User: A tyrosine flanked by an arginine marks a helix in this site on a phosphoesterase from Planctomycetota. How does a 64-residue minibinder meet it?

Target: MQLAVRLFTRHYARVKLGILSDSHGRHERTNKAVQLLLANGASELAHCGDIETEQVIDQLAGITAHLVFGNCDPDWRVLSRYALGLGVLVQHPLARFECGGRAFAMTHGHDSDCVAAALKEGVDYLLHGHTHVCRDERHGATRIINPGALHRASEFTVALLDTDSDELQFLVVA

Starting binder: MKYTIEDVKAEQKKINAQLRELVKIKPKLSEEGQKEADRQKQILKGEVKKFTKIYEKLEEEAAQ

Modelled complex:
């Protein structure tokens, strides 16, 4: 107990993760989404793909952000170089990272083999997009989250995850 | 340009650290300070993009 508390203090900074997806080139709405997440205490971001433009990536500048590309990102290697230049953490088509002491996998969701591989790894959270529909479900010990979309959806949404409490909120983007 | 790929990555890392600091401090600034922080952020983003173009040219040269 006491050793675990000291290790958590050293290894697991309290982090709220902002999750967004499916921007489809809408950089102004993506900016609003990012500002909403920051205003609600997010210190890290995860973008689940379908970026399409450098202008969407620009909205992640100066923030610790993880990014994958989706099926609407055919020139993802060019976008990846751009994102890496801005310090965005790119791992495509499957990202693996730790945030707040929790294990994450992230993939866009259009490639069922990538989804299956991520689930087999036994991570705490699997993040995805693609369907443009909010999702918060369990598959075994893994929590599967889709933040919704910033384009072609009845409501535009992002998700805010408190990695300490495991509380998840969906936030509507105007 | 007399940059190596290593030089470009080092410069981008320095600029991105400044961008992160600006995002962190901006909410603590006055209204005038926040406008200046936004202006500085745009300048720094432009510099990172210039280095990204240099990186692309260096990769093209290495592929010859």

Expert: All complexes here are computer models, and all outcomes are predicted from them, not measured. The binder's first helix lies against target Gly62, Gly85 and Leu86. Its second reaches that tyrosine, Tyr82, along with target Asp58, Ala61 and Arg81.

User: Is the binder mutant Leu19→Ala an improvement or a regression?

Expert: A large predicted regression. Leu19, on the first helix, only grazes target Gly62, yet the mutant cannot be placed reliably. That slight contact doesn't explain the loss; perhaps leucine supports the binder's own fold.

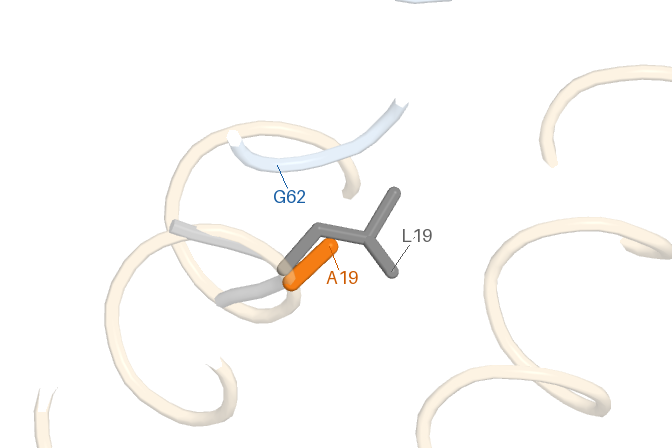
Leu19→Ala near target Gly62, overlaid on the earlier pose, with the old side chain gray, the new one orange and target residues blue. Only one of the repeated predictions is pictured each time, with dashes for its possible hydrogen bonds; only those that persist from model to model count as bonds in the text.

User: If Val48→Leu were the only difference, would binding stay the same?

Expert: No, it is predicted to fall sharply. Val48, on the second helix, rests against target Gly85 and Leu86, and leucine leaves the complex uncertain. Glycine lets a neighbouring helix come very close, so a longer side chain may not fit.

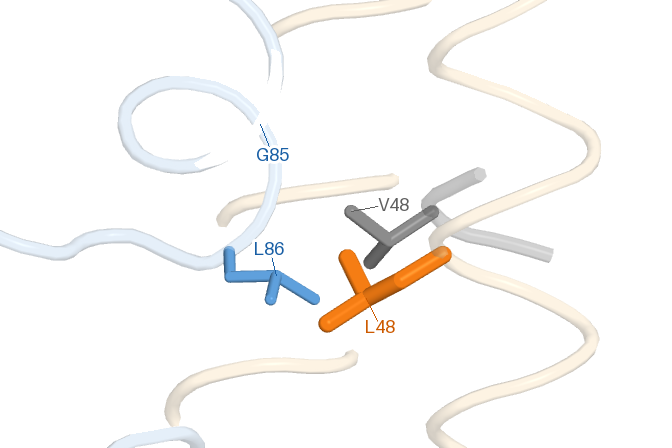
Val48→Leu beside target Gly85 and Leu86.

User: Does Glu59→Gln loosen the binder's hold?

Expert: Yes, the predicted hold is much weaker. Glu59, late in the second helix, forms a salt bridge with target Arg81. Glutamine has a similar shape but no charge, and yields no dependable complex. The starting design may rely on that attraction.

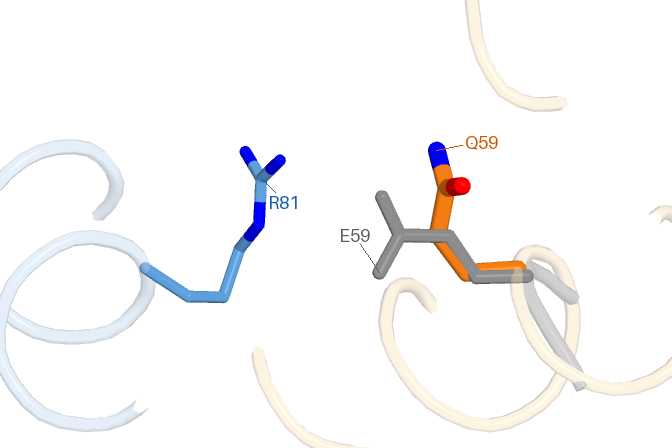
Glu59→Gln near target Arg81, overlaid on the earlier pose.

User: Hypothetically, would Val48→Phe strengthen the interaction or weaken it?

Expert: The predicted interaction is far weaker. Valine's fit against target Gly85 and Leu86 gives way to an unsettled arrangement. As with leucine, the likely trouble is too much bulk.

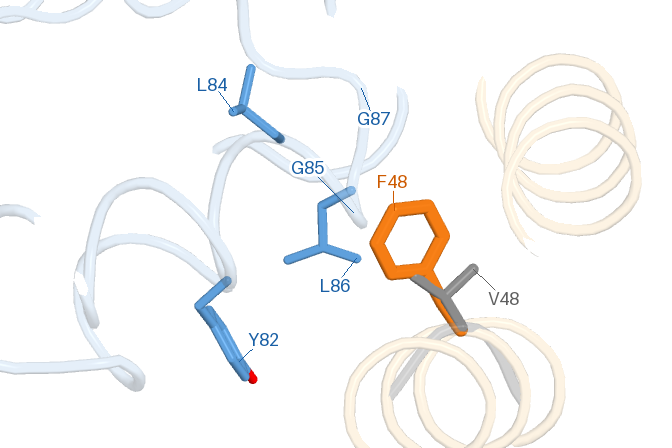
Val48→Phe among target Tyr82, Gly85 and Leu86, overlaid on the earlier pose.

User: Is Glu59→Thr worth making?

Expert: Probably not; predicted binding drops steeply. Short, neutral threonine cannot reproduce the salt bridge to target Arg81, and the binder's placement becomes unclear, as it does with glutamine.

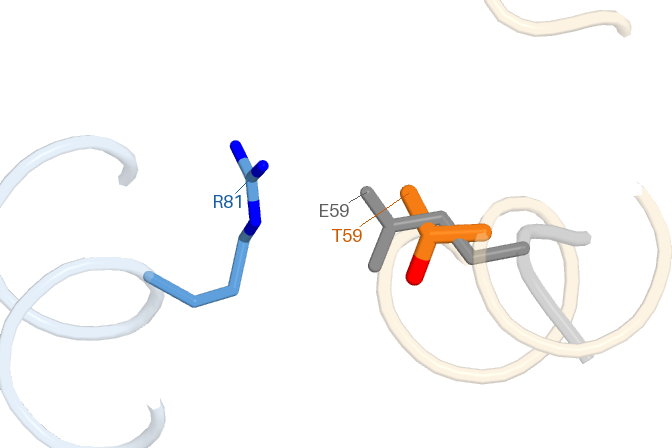
Glu59→Thr near target Arg81, overlaid on the earlier pose.

User: Does Gln12→Lys gain affinity?

Expert: No, computed affinity falls a long way. Gln12, on the first helix, lies against target Gly85, while the mutant has no trustworthy placement. A positive charge near target Arg81 may be unwelcome.

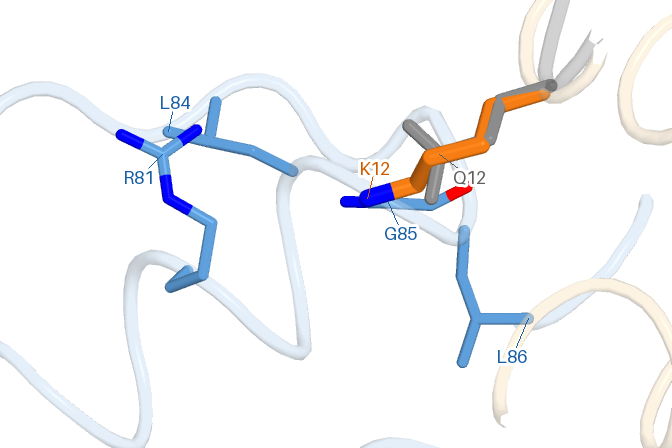
Gln12→Lys near target Arg81 and Gly85, overlaid on the earlier pose.

User: Is Thr52→Lys a step forward or back?

Expert: A long step back in the predictions. Thr52, on the second helix, sits against target Arg81. Lysine would bring length and a like charge there, which may be why no convincing complex emerges.

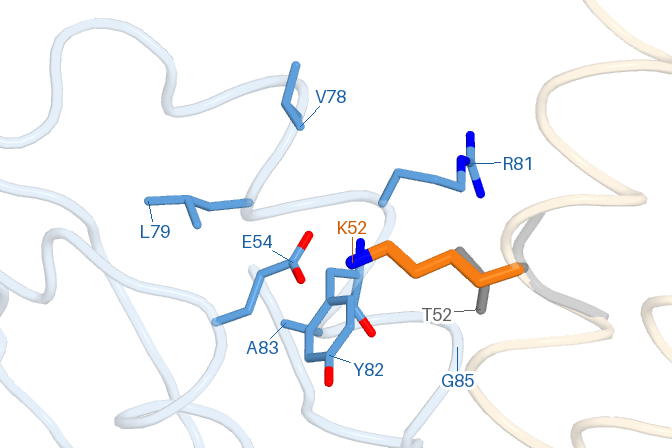
Thr52→Lys near target Val78, Arg81 and Tyr82, overlaid on the earlier pose.

User: With only Tyr55→Glu, would binding be unchanged?

Expert: No, it is expected to decrease. Tyr55, on the second helix, lies along target Arg81 and hydrogen-bonds to it. Glutamate hardly reaches that arginine despite its complementary charge. Binder Lys49 gains a salt bridge to target Glu54, apparently too little to compensate.

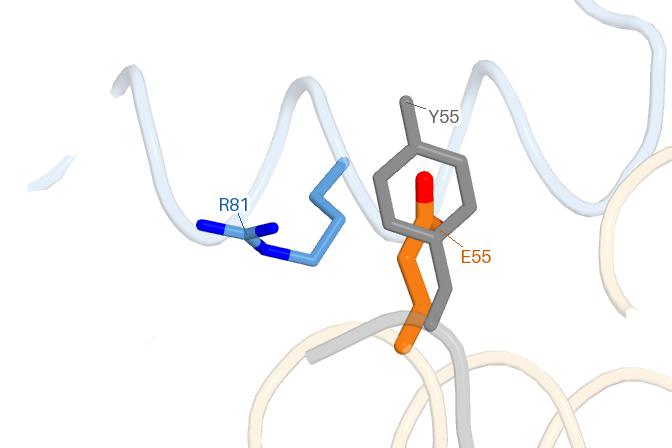
Tyr55→Glu beside target Arg81.

User: Does Val23→Ser weaken the hold?

Expert: Yes, the modelled hold is reduced. Val23, on the first helix, covers Gly62 in a target loop. Serine instead hydrogen-bonds to that glycine's backbone. Such a bond competes with water and may be worth less than the nonpolar contact it replaces.

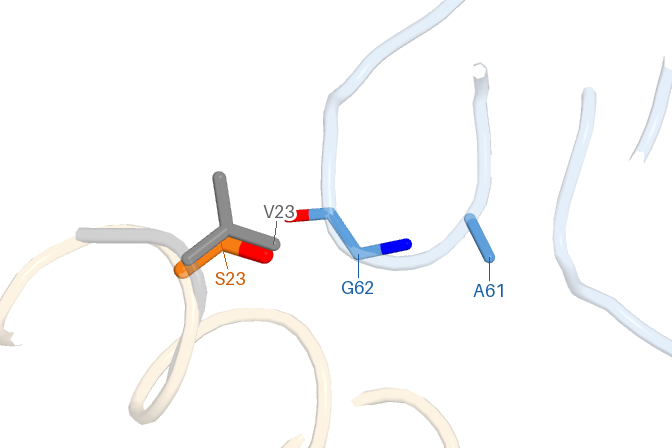
Val23→Ser near target Ala61 and Gly62, with the old binder overlaid on the new pose.

User: Would Glu56→Lys help or hurt?

Expert: It hurts predicted binding badly. Glu56, on the second helix, only brushes target Arg81, and with lysine the docking is uncertain. Reversing the charge could create repulsion even without close contact. The starting binder remains the best design so far.

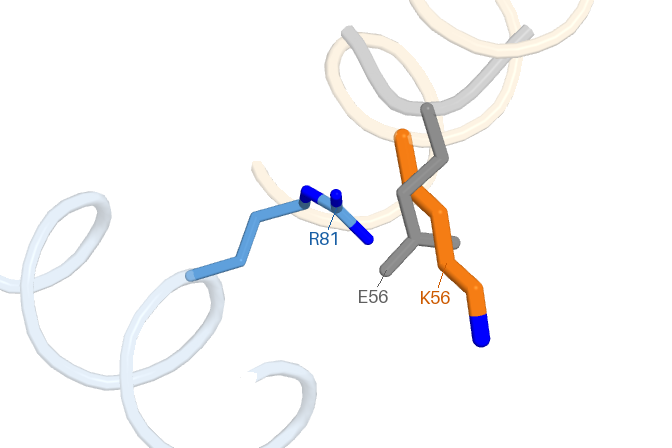
Glu56→Lys near target Arg81.

User: What about Lys49→Arg, is it worthwhile?

Expert: Probably, yes; a gain in binding is predicted. Lys49, midway along the second helix, forms a salt bridge with target Asp58 and both touches and hydrogen-bonds to target Tyr82. Arginine keeps all this and adds a salt bridge to target Glu54, plausibly because its broad charged group spans both acids. The replacement is carried forward.

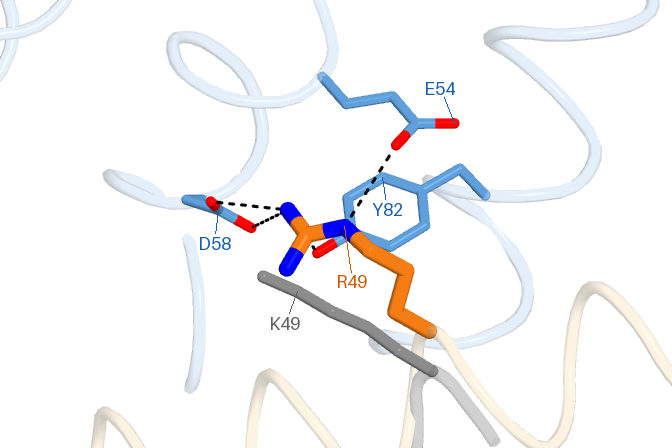
Lys49→Arg with target Glu54, Asp58 and Tyr82.

User: Does Glu59→Asp raise affinity?

Expert: No, predicted affinity is about level with the best design so far. Aspartate is shorter but keeps the charge and the salt bridge to target Arg81. Glu59 stays.

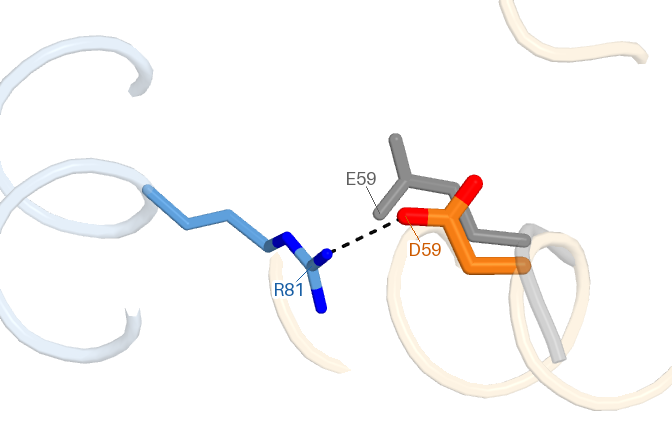
Glu59→Asp beside target Arg81.

User: Are Val23→Asn and Val48→Glu together an improvement or a regression?

Expert: A severe predicted regression. These valines meet target Gly62 and the target's Gly85 and Leu86, respectively, and the mutant finds no reliable position. Burying a longer, charged side chain at 48 could be costly, but neither replacement can be blamed alone.

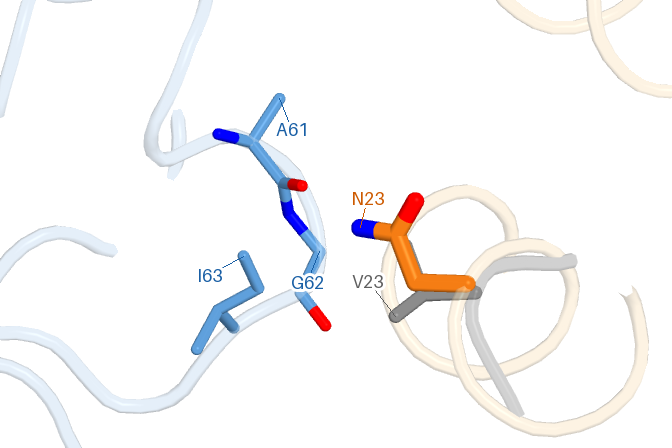
Val23→Asn near target Ala61, Gly62 and Ile63, overlaid on the earlier pose.

User: If Lys45→Phe were the sole change, would binding remain the same?

Expert: No, it is predicted to increase. Lys45, on the second helix, contacts target Asp58 and Ala61. Phenylalanine keeps both and reaches target Leu86, while binder Val48 now meets target Tyr82. The ring probably fills out this partly nonpolar patch. It joins Arg49 in the best design so far.

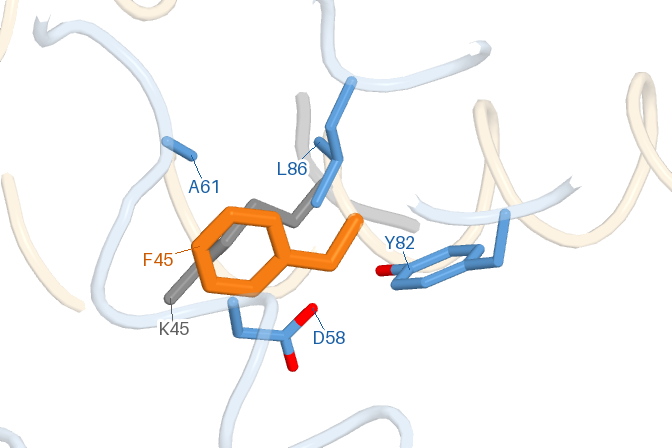
Lys45→Phe among target Asp58, Ala61, Tyr82 and Leu86.

User: Does Gln12→Phe reduce the hold?

Expert: No, the computed hold is essentially unaffected. Either side chain rests on target Gly85, and a new contact between binder Tyr55 and target Leu84 brings no evident benefit. Bulk seems tolerated here, though Gln12 is retained.

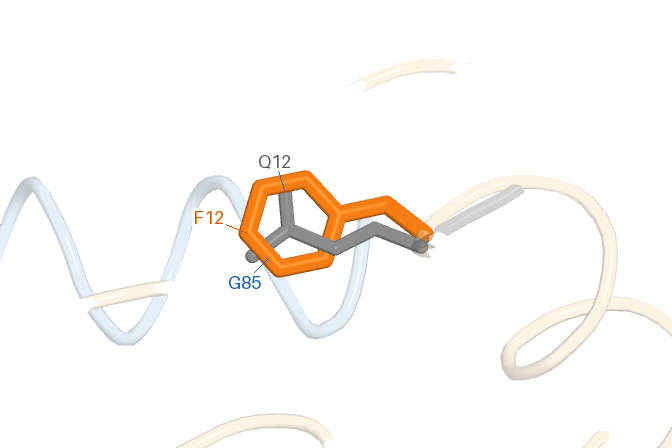
Gln12→Phe beside target Gly85.

User: Would Tyr55→Ala improve the binder or set it back?

Expert: Neither, in the predictions. Alanine gives up tyrosine's contact with target Arg81, and binder Arg49 loses its hydrogen bond to target Tyr82. Binder Glu56 gains a salt bridge to target Arg81, possibly compensating. The ring thus looks dispensable in this design, so the earlier loss with glutamate may reflect that residue or the different background. Tyr55 stays.

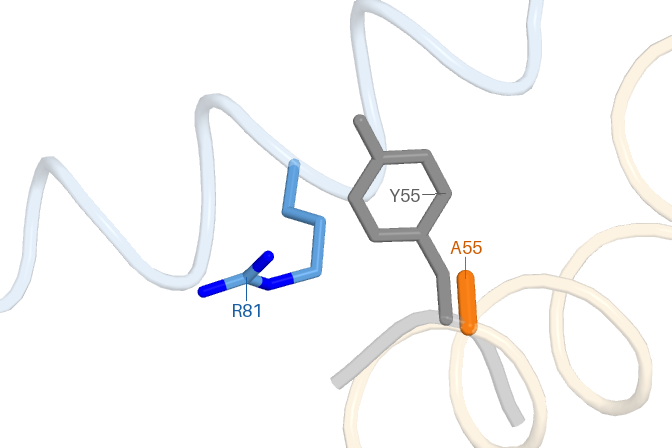
Tyr55→Ala near target Arg81.

User: Is pairing Gln12→Met with Phe45→Ser worth it?

Expert: Probably not; binding is predicted to fall. Methionine keeps the contact with target Gly85, but serine only skims target Asp58, Ala61, Tyr82 and Leu86. Binder Leu19 now meets target Ala61, and the salt bridge to target Arg81 passes from binder Glu59 to Glu56. Losing the ring's packing is a plausible cause, though the replacements aren't separated.

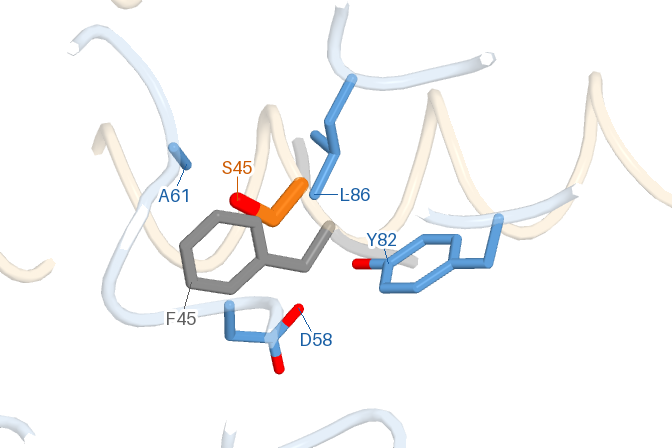
Phe45→Ser among target Asp58, Ala61, Tyr82 and Leu86.

User: Does Glu59→Ile improve affinity?

Expert: No, predicted affinity is about unchanged. Isoleucine loses the salt bridge to target Arg81 and makes no lasting target contact. That contrasts with the large losses for glutamine and threonine; perhaps binder Arg49 and Phe45 now anchor the complex well enough to spare the bridge. Glu59 is kept.

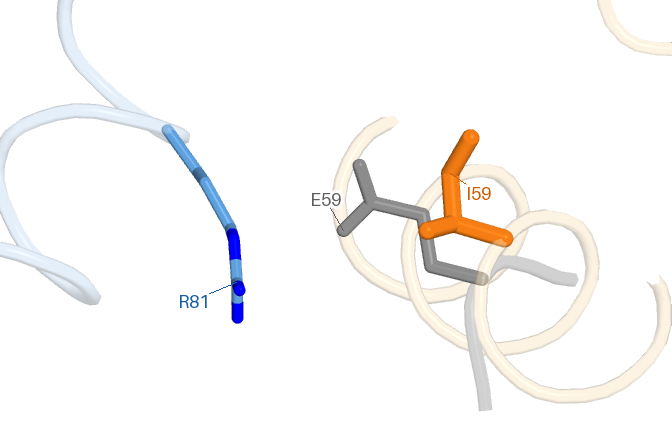
Glu59→Ile near target Arg81.

User: Is Phe45→Asn with Glu56→Met an improvement or a regression over the best design so far?

Expert: A predicted improvement, and both are kept. Asn45 gives up the ring's contacts with target Ala61 and Leu86, stays against target Asp58, and hydrogen-bonds through its own backbone to target Tyr82. Met56 settles against target Val78 and Arg81, which glutamate scarcely reaches, while binder Leu19 and Lys41 pick up target Ala61. Methionine's flexible nonpolar chain may suit valine and the arginine's stem, but the credit belongs to the pair.

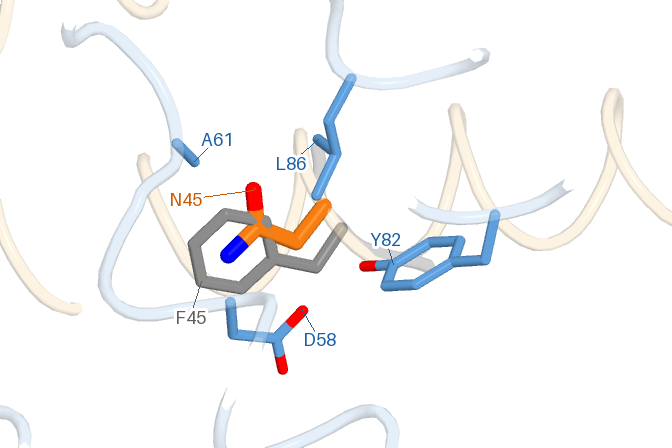
Phe45→Asn among target Asp58, Ala61, Tyr82 and Leu86.

User: Which design is best overall?

Expert: The one carrying Lys45→Asn, Lys49→Arg and Glu56→Met. It is predicted to bind far better than the start, with a confidently modelled interface.

Its sequence: MKYTIEDVKAEQKKINAQLRELVKIKPKLSEEGQKEADRQKQILNGEVRKFTKIYMKLEEEAAQ

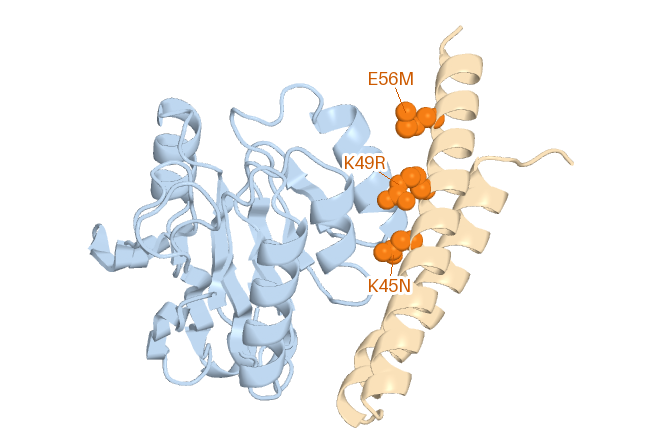
The whole final complex, with the target pale blue, the binder pale orange and side chains that differ from the start as orange spheres.

User: What does this target want from a binder?

Expert: The predictions favor arginine at binder position 49, bridging target Glu54 and Asp58 while engaging target Tyr82. They also favor compact nonpolar side chains over the target's glycines: valine at 48 against Gly85 and Leu86, and valine at 23 against Gly62. Larger residues at 48, serine at 23 and alanine in place of binder Leu19 all fare poorly. Binder Asn16 hydrogen-bonds to the backbone of target Gly85, though no mutant tests its importance.

At binder position 45, phenylalanine is favored over lysine, and asparagine does better still when paired with methionine at 56, which covers target Val78 and Arg81.

Around that arginine, the predictions argue against lysine at binder positions 12, 52 and 56, and against glutamate at 55 in the starting design. An acid at 59 appears important at first, but it and binder Tyr55 can each be spared once the rest of the interface is predicted to be stronger.